Variants of a minibinder against a bacterial DUF5655 domain-containing protein

Target sequence: MATIEVARQKASERRVRADAAEEQGRRFIEATAVPVMQQVLSVLRVEGYAYRLSTPVGAARLVSEKHHEDFIDLAVDTTQDPVTIMTRVSHVRGQRVSTTERPLGSGADLKQLTDEHVLEFLLEALPVFVER

Starting binder sequence: SLEGLSPDEQRPVILERLRGTPEYRALKKAFAEDIKEYRKVRAAEERWERAIEEGASEEEVREAREEVERAAAVREVPLQKFGEAWRAYLALIP

Modelled complex:
């Protein structure tokens, strides 16, 4: 009886922490990542690159309008402990799609993530796409 | 120290070295200046959108739209400088 109650209490506490971290991640995407990505999109459009920004809940994705499998993504990743922002770069090479995933800011805590982390990721990821 | 690396292996090394260039520093500075103005444009756009949603008068909606246009006009120079710094930085990537 007491062992079952302790297990239930621990499960409840993990759920509360996970929900809070997920909400914090969603706020980071909406308040920090999207503005930076939209700012970079403004530059991409001036330079003649056909990209659009997709912002599903908990994610932001720059997607090539010409090659839908070419994209750069930031998303809340609840499969991590602690919850993190996962970056994903998908690039078509001939008949194959290459995908790379890494935590934003080398896995820095969500509270420590900044707009500069987002910019630095985009500066590393975009050259592959804009040289085409 | 790039000897013997494939292009895919060389790219991360090159990008890490580029972080120490004046072009990278100028790009981060131009980014910081432009994002401040971009956020002001977004704030004005949100006020304009809210005025529409709340059914404000045609005059109030027009005034809110003019605020967006003024904020966007202020952003023209910082945005142009960010684009120039972006282009200068990309020119360093083989």
């Amino acid at each position: 009886m007491a062992t079952i109650e302790v297990a239930r209490q621990k499960a409840s506490e993990r759920r509360v922490r996970a929900d809070a971290a997920e909400e914090q991640g969603r706020r980071f995407i909406e308040a920090t990542a999207v503005p930076v990505m939209q700012q970079v999109l403004s530059v991409l459009r001036v330079e003649g690159y056909a990209y659009r920004l997709s912002t599903p809940v908990g994610a932001a994705r720059l997607v090539s309008e010409k090659h839908h499998e070419d994209f750069i993504d930031l998303a809340v990743d609840t499969t991590q402990d602690p919850v993190t922002i996962m970056t994903r770069v998908s690039h078509v090479r001939g008949q194959r799609v290459s995908t790379t995933e890494r935590p934003l800011g080398s896995g820095a805590d969500l509270k420590q993530l900044t707009d500069e982390h987002v910019l630095e990721f985009l500066l590393e990821a975009l050259p592959v796409f804009v040289e085409r | 120290s790039l000897e013997g690396l494939s292009p895919d292996e060389q790219r991360p090394v090159i990008l890490e070295r580029l972080r120490g260039t004046p072009e990278y520093r100028a790009l981060k500075k131009a980014f910081a200046e432009d994002i401040k103005e971009y956020r002001k444009v977004r704030a004005a756009e949100e006020r304009w959108e809210r005025a529409i949603e709340e059914g404000a008068s045609e005059e109030e909606v027009r005034e809110a739209r003019e605020e967006v246009e003024r904020a966007a006009a202020v952003r023209e120079v910082p945005l142009q400088k960010f684009g120039e710094a972006w282009r200068a930085y990309l020119a360093l990537i083989p």

All structures were computed models of the binder with its target, and all binding outcomes were predictions rather than measurements.

Round 1. Swapping K to L at position 28 reduced predicted binding. On binder helix 2, the lysine had formed salt bridges with target E116 and E120, whereas leucine only grazed target L119. The loss of a positive charge beside this acidic pair was the likely cause.

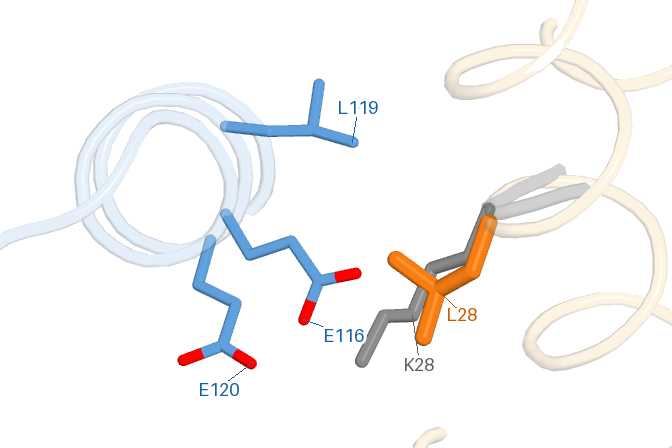
K to L at position 28, with the old side chain in gray, the new one in orange and target E116, L119 and E120 in blue. Here and below, any dashes link polar atoms that lie close in one sampled model; the discussion ignores those that don't recur across predictions.

Round 2. Y to F at position 89 gave a large predicted gain and was kept. Both rings packed from helix 3 against target L123, so removing the hydroxyl may have suited this nonpolar spot. Among other shifts, binder Y24 and R39 gained hydrogen bonds to target E120 and the A31 backbone, while binder K28 lost its bridge to E120. The contacts did not fully explain the size of the gain.

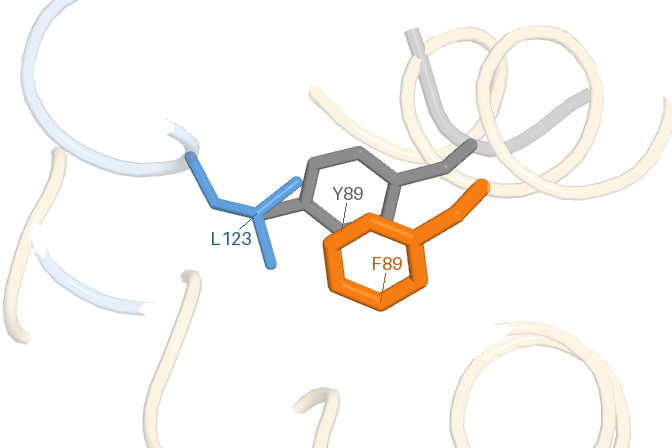
Y to F at position 89, beside target L123.

Round 3. With W to V at position 86, predicted binding was essentially unchanged, and tryptophan stayed. It had reached from helix 3 to target V40, V43, L119, L123 and L126, while valine made no lasting contact. Binder L90 gained packing on target P127, but why so much lost contact mattered so little was unclear.

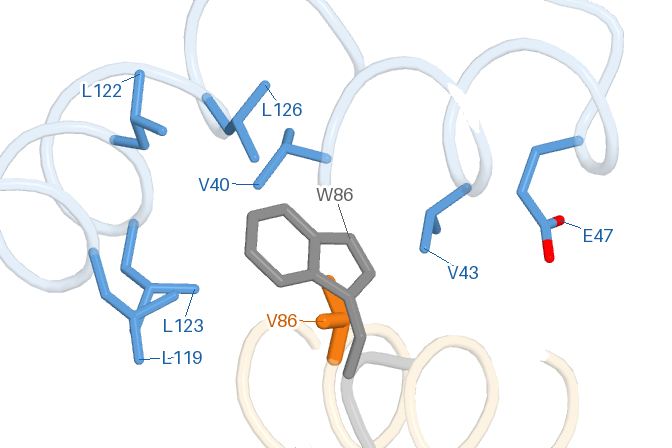
W to V at position 86, among target V40, V43, L119, L123 and L126.

Round 4. R to H at position 75 improved predicted binding and was carried forward. The arginine on helix 3 had only brushed target Q39 and S42. Histidine formed a hydrogen bond to that glutamine, which also exchanged its contacts with binder F31 for packing with binder Y38. The shorter side chain seemed better placed to meet the amide.

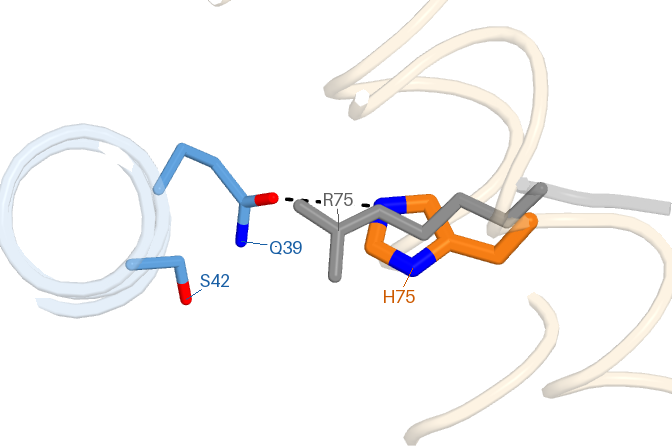
R to H at position 75, near target Q39 and S42.

Round 5. The variant with Y to V at position 38 was predicted to bind worse than the best design so far. From helix 2, tyrosine had covered target P35, Q38 and Q39, but valine reached only P35, and binder H75 lost its hydrogen bond. Valine was probably too small to span this stretch of target helix.

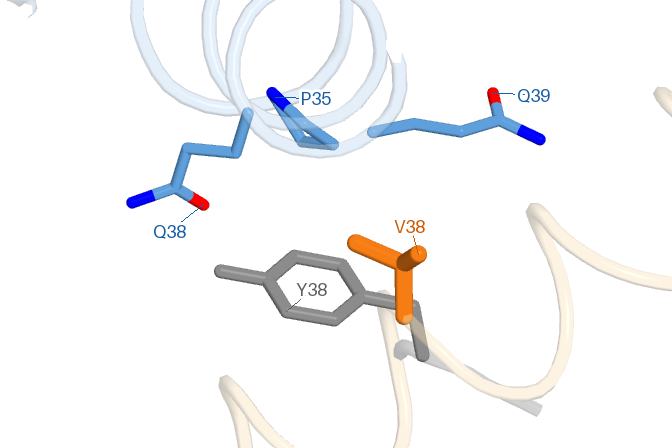
Y to V at position 38, facing target P35, Q38 and Q39.

Round 6. R to E at position 39 left predicted binding about the same and was not adopted. The helix 2 arginine had donated a hydrogen bond to the backbone of target A31, whereas glutamate found no stable partner. Tolerance of a charge reversal suggested that this bond contributed little.

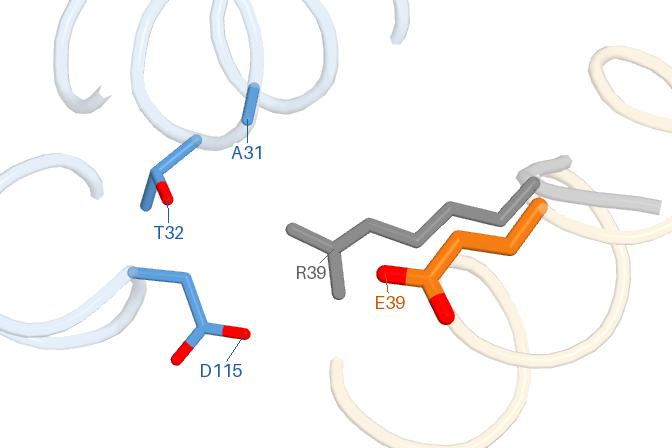
R to E at position 39, near target A31, T32 and D115.

Round 7. Together, R to T at position 39 and F to V at position 89 made no appreciable difference to predicted binding, and neither was kept. Threonine lost the bond to target A31, while valine still packed on target L123. Read with round 2, this hinted that nonpolar character mattered more than a ring at position 89, although valine was not tested alone.

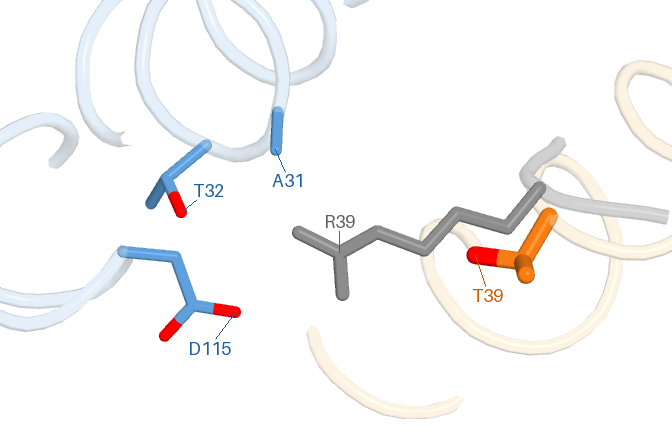
R to T at position 39, with target A31, T32 and D115.

Round 8. L to T at position 79 produced a predicted loss. Leucine on helix 3 had rested against target S42, and threonine instead formed a hydrogen bond to target Q39. Polar groups must shed water to pair, so the new bond may not have repaid the lost packing.

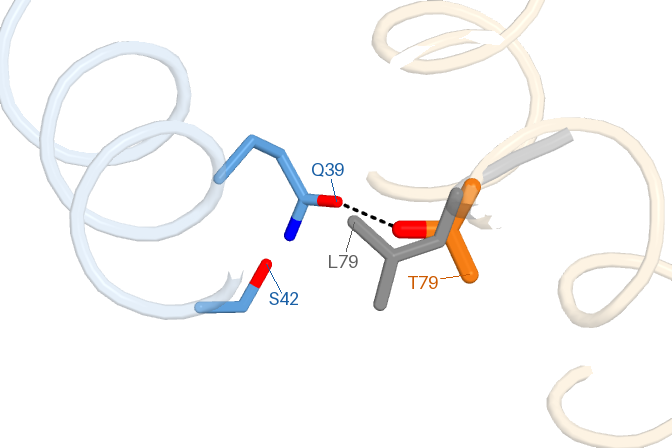
L to T at position 79, beside target Q39 and S42.

Round 9. Combining L to R at position 15 with I to L at position 35 greatly reduced predicted binding. On helix 1, arginine preserved the packing on target E124 and added a salt bridge to it. On helix 2, leucine held on to target P35 but traded V36 for D115, arguably a poorer partner for a hydrocarbon. Neither swap could be singled out as the cause.

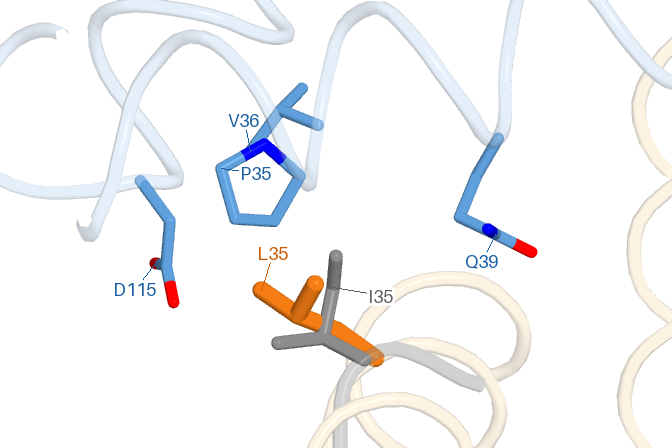
I to L at position 35, among target P35, V36, Q39 and D115.

Round 10. L to S at position 15, made alone, brought a large predicted loss. Leucine had lain against target E124, while serine kept no consistent contact. Since the arginine variant had also fared poorly, albeit with a second swap, this position appeared to need nonpolar bulk.

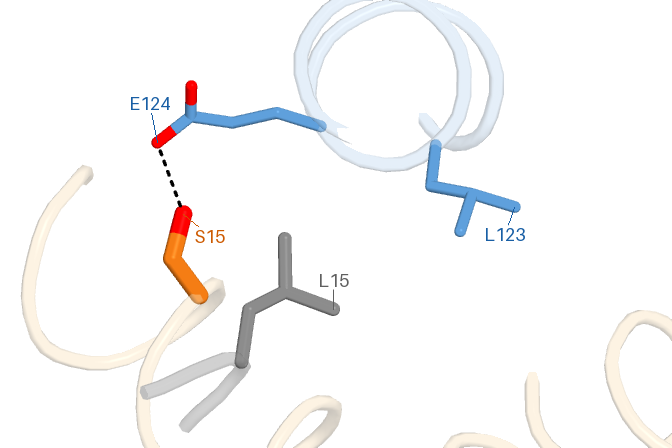
L to S at position 15, near target L123 and E124.

Round 11. With R to G at position 19 and F to D at position 31, the design was predicted to bind far worse. Glycine removed a salt bridge from helix 1 to target E120. On helix 2, phenylalanine had packed on target V36, D115, E116 and L119. Aspartate retained L119 and hydrogen-bonded to target Q39, but put its negative charge near D115. Repulsion, lost packing and the missing bridge could all have contributed.

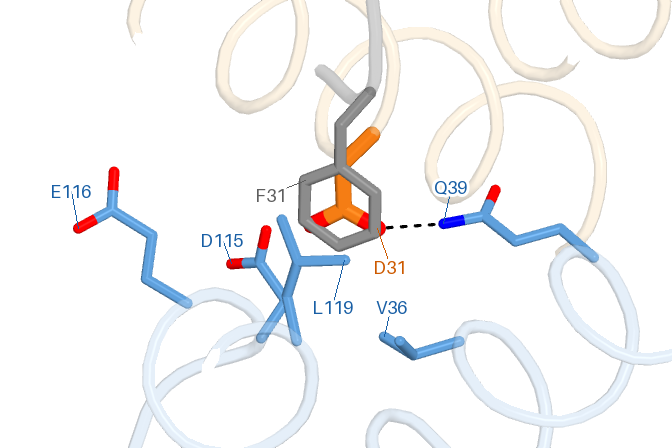
F to D at position 31, among target V36, Q39, D115, E116 and L119.

Round 12. After G to L at position 83, predicted binding was reduced. Glycine on helix 3 had scarcely reached target V43, and leucine packed against it. However, binder L79 lost contact with target S42, and binder F82 with target V40 and L119. The added bulk may have displaced these neighbors.

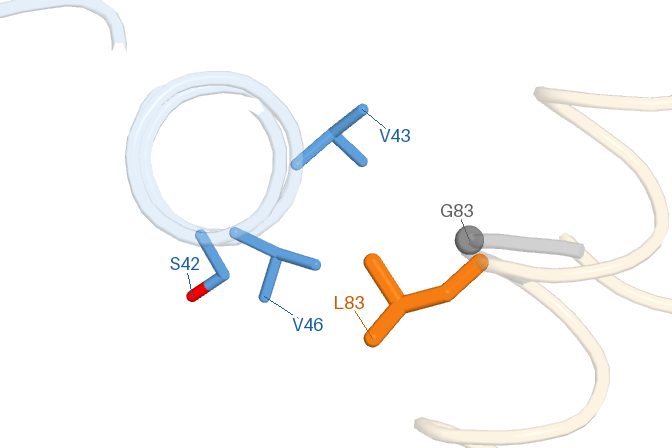
G to L at position 83, facing target S42, V43 and V46.

Round 13. I to V at position 93 left predicted binding effectively unchanged, and isoleucine was retained. From the binder's terminal loop it had made only glancing contact with target P127, which the shorter valine did not sustain. There was apparently little to lose at this edge.

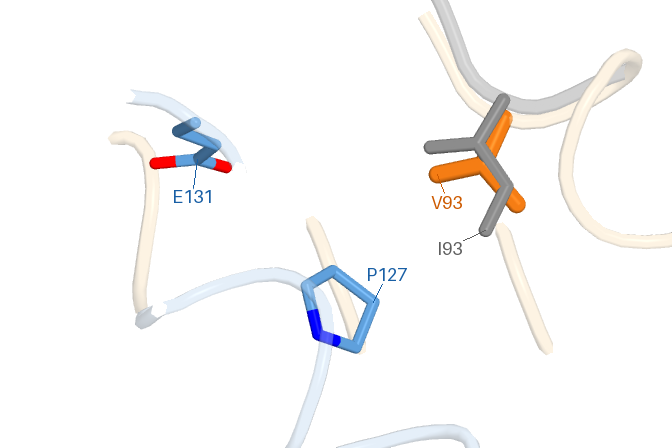
I to V at position 93, near target P127 and E131.

Round 14. Pairing R to L at position 42 with L to F at position 90 yielded a predicted gain, and both entered the best design so far. On helix 2, leucine packed on target P35, where arginine had lacked a stable contact. On helix 3, phenylalanine turned light contact with target L123 and P127 into packing on L123, L126, P127 and V130. Both swaps covered nonpolar surface, so either or both could have been responsible.

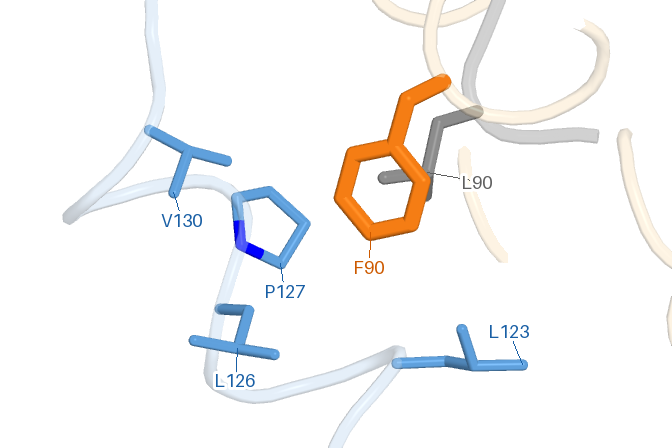
L to F at position 90, with target L123, L126, P127 and V130.

Round 15. The swap of R to Y at position 87 was neutral for predicted binding and was not kept. A salt bridge from helix 3 to target E47 gave way to marginal contact with the same residue. The bridge may have been worth little, or was offset by new packing of binder F89 on target L123.

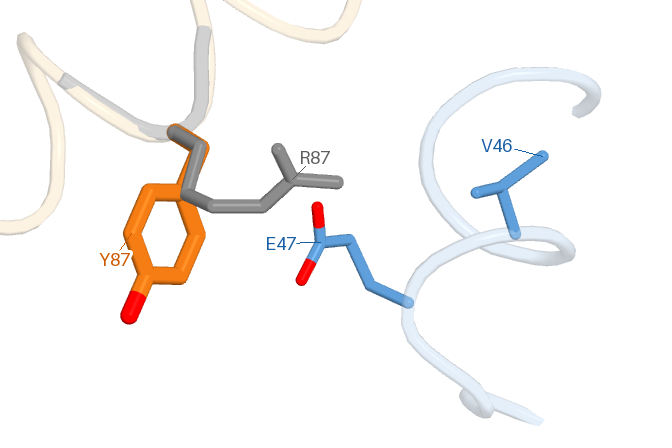
R to Y at position 87, beside target V46 and E47.

Round 16. F to V at position 82 lowered predicted binding. The ring had extended from helix 3 across target Q39, V40 and V43, whereas valine met only V43. Contacts also shifted along the other two binder helices, suggesting that the ring helped seat the binder as a whole.

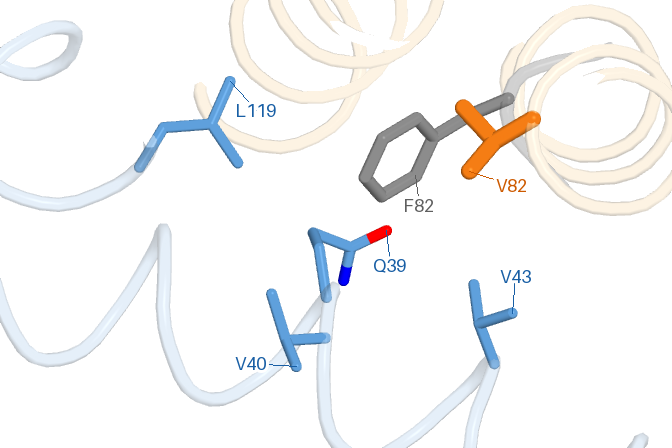
F to V at position 82, among target Q39, V40, V43 and L119.

Round 17. With R to M at position 11, the design was predicted to bind about as well as before, and arginine stayed. From helix 1 it had packed on target P127 and V128 and formed a salt bridge with E131. Methionine kept only P127, implying that this charge pair was dispensable.

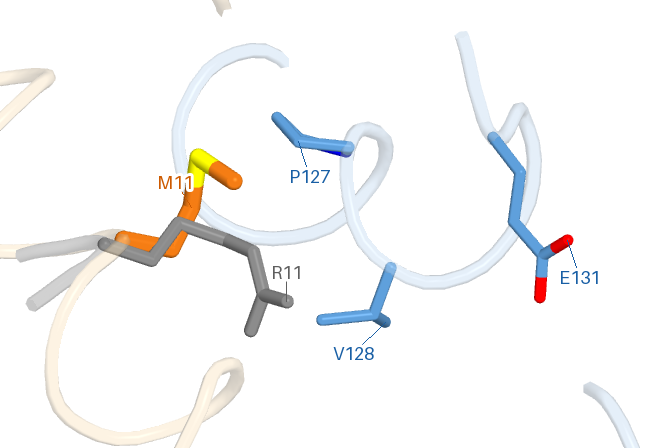
R to M at position 11, near target P127, V128 and E131.

The best design overall came from round 14 and was predicted to bind far better than the start, with a confidently modeled interface. It carried R to L at position 42, R to H at position 75, Y to F at position 89 and L to F at position 90.

Final binder sequence: SLEGLSPDEQRPVILERLRGTPEYRALKKAFAEDIKEYRKVLAAEERWERAIEEGASEEEVREAREEVERAAAVHEVPLQKFGEAWRAFFALIP

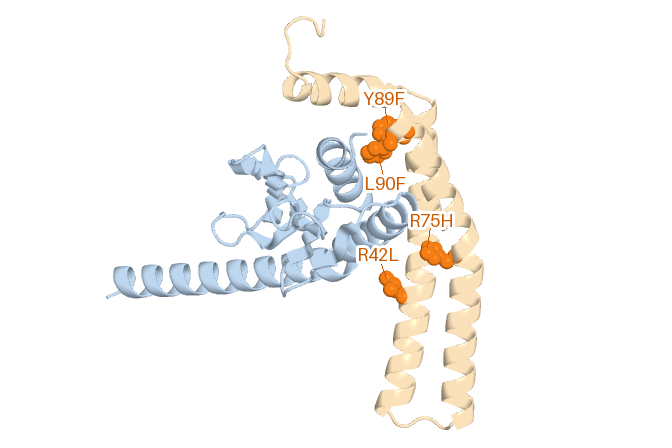
The final complex, with the target in pale blue, the binder in pale orange and side chains that differ from the start as orange spheres.

Overall, the predictions favored nonpolar packing against two helical stretches of the target, P35 to V43 and L119 to V130. On the binder, this meant leucine at 15 and 79, aromatic rings at 38 and 82, and phenylalanine over tyrosine at 89. Binder L42, F90, F31, I35 and R19 were supported only through paired swaps. The favored polar residues were binder K28, facing the acidic patch around target E120, and binder H75, hydrogen-bonded to target Q39.

Binder positions 11, 39, 86, 87 and 93 tolerated the replacements tried, even when contacts disappeared. The predictions argued against small polar residues at 15 and 79, shrinking the rings at 38 and 82, removing the charge at 28, adding bulk at 83 and, less certainly, placing an acid at 31 beside target D115.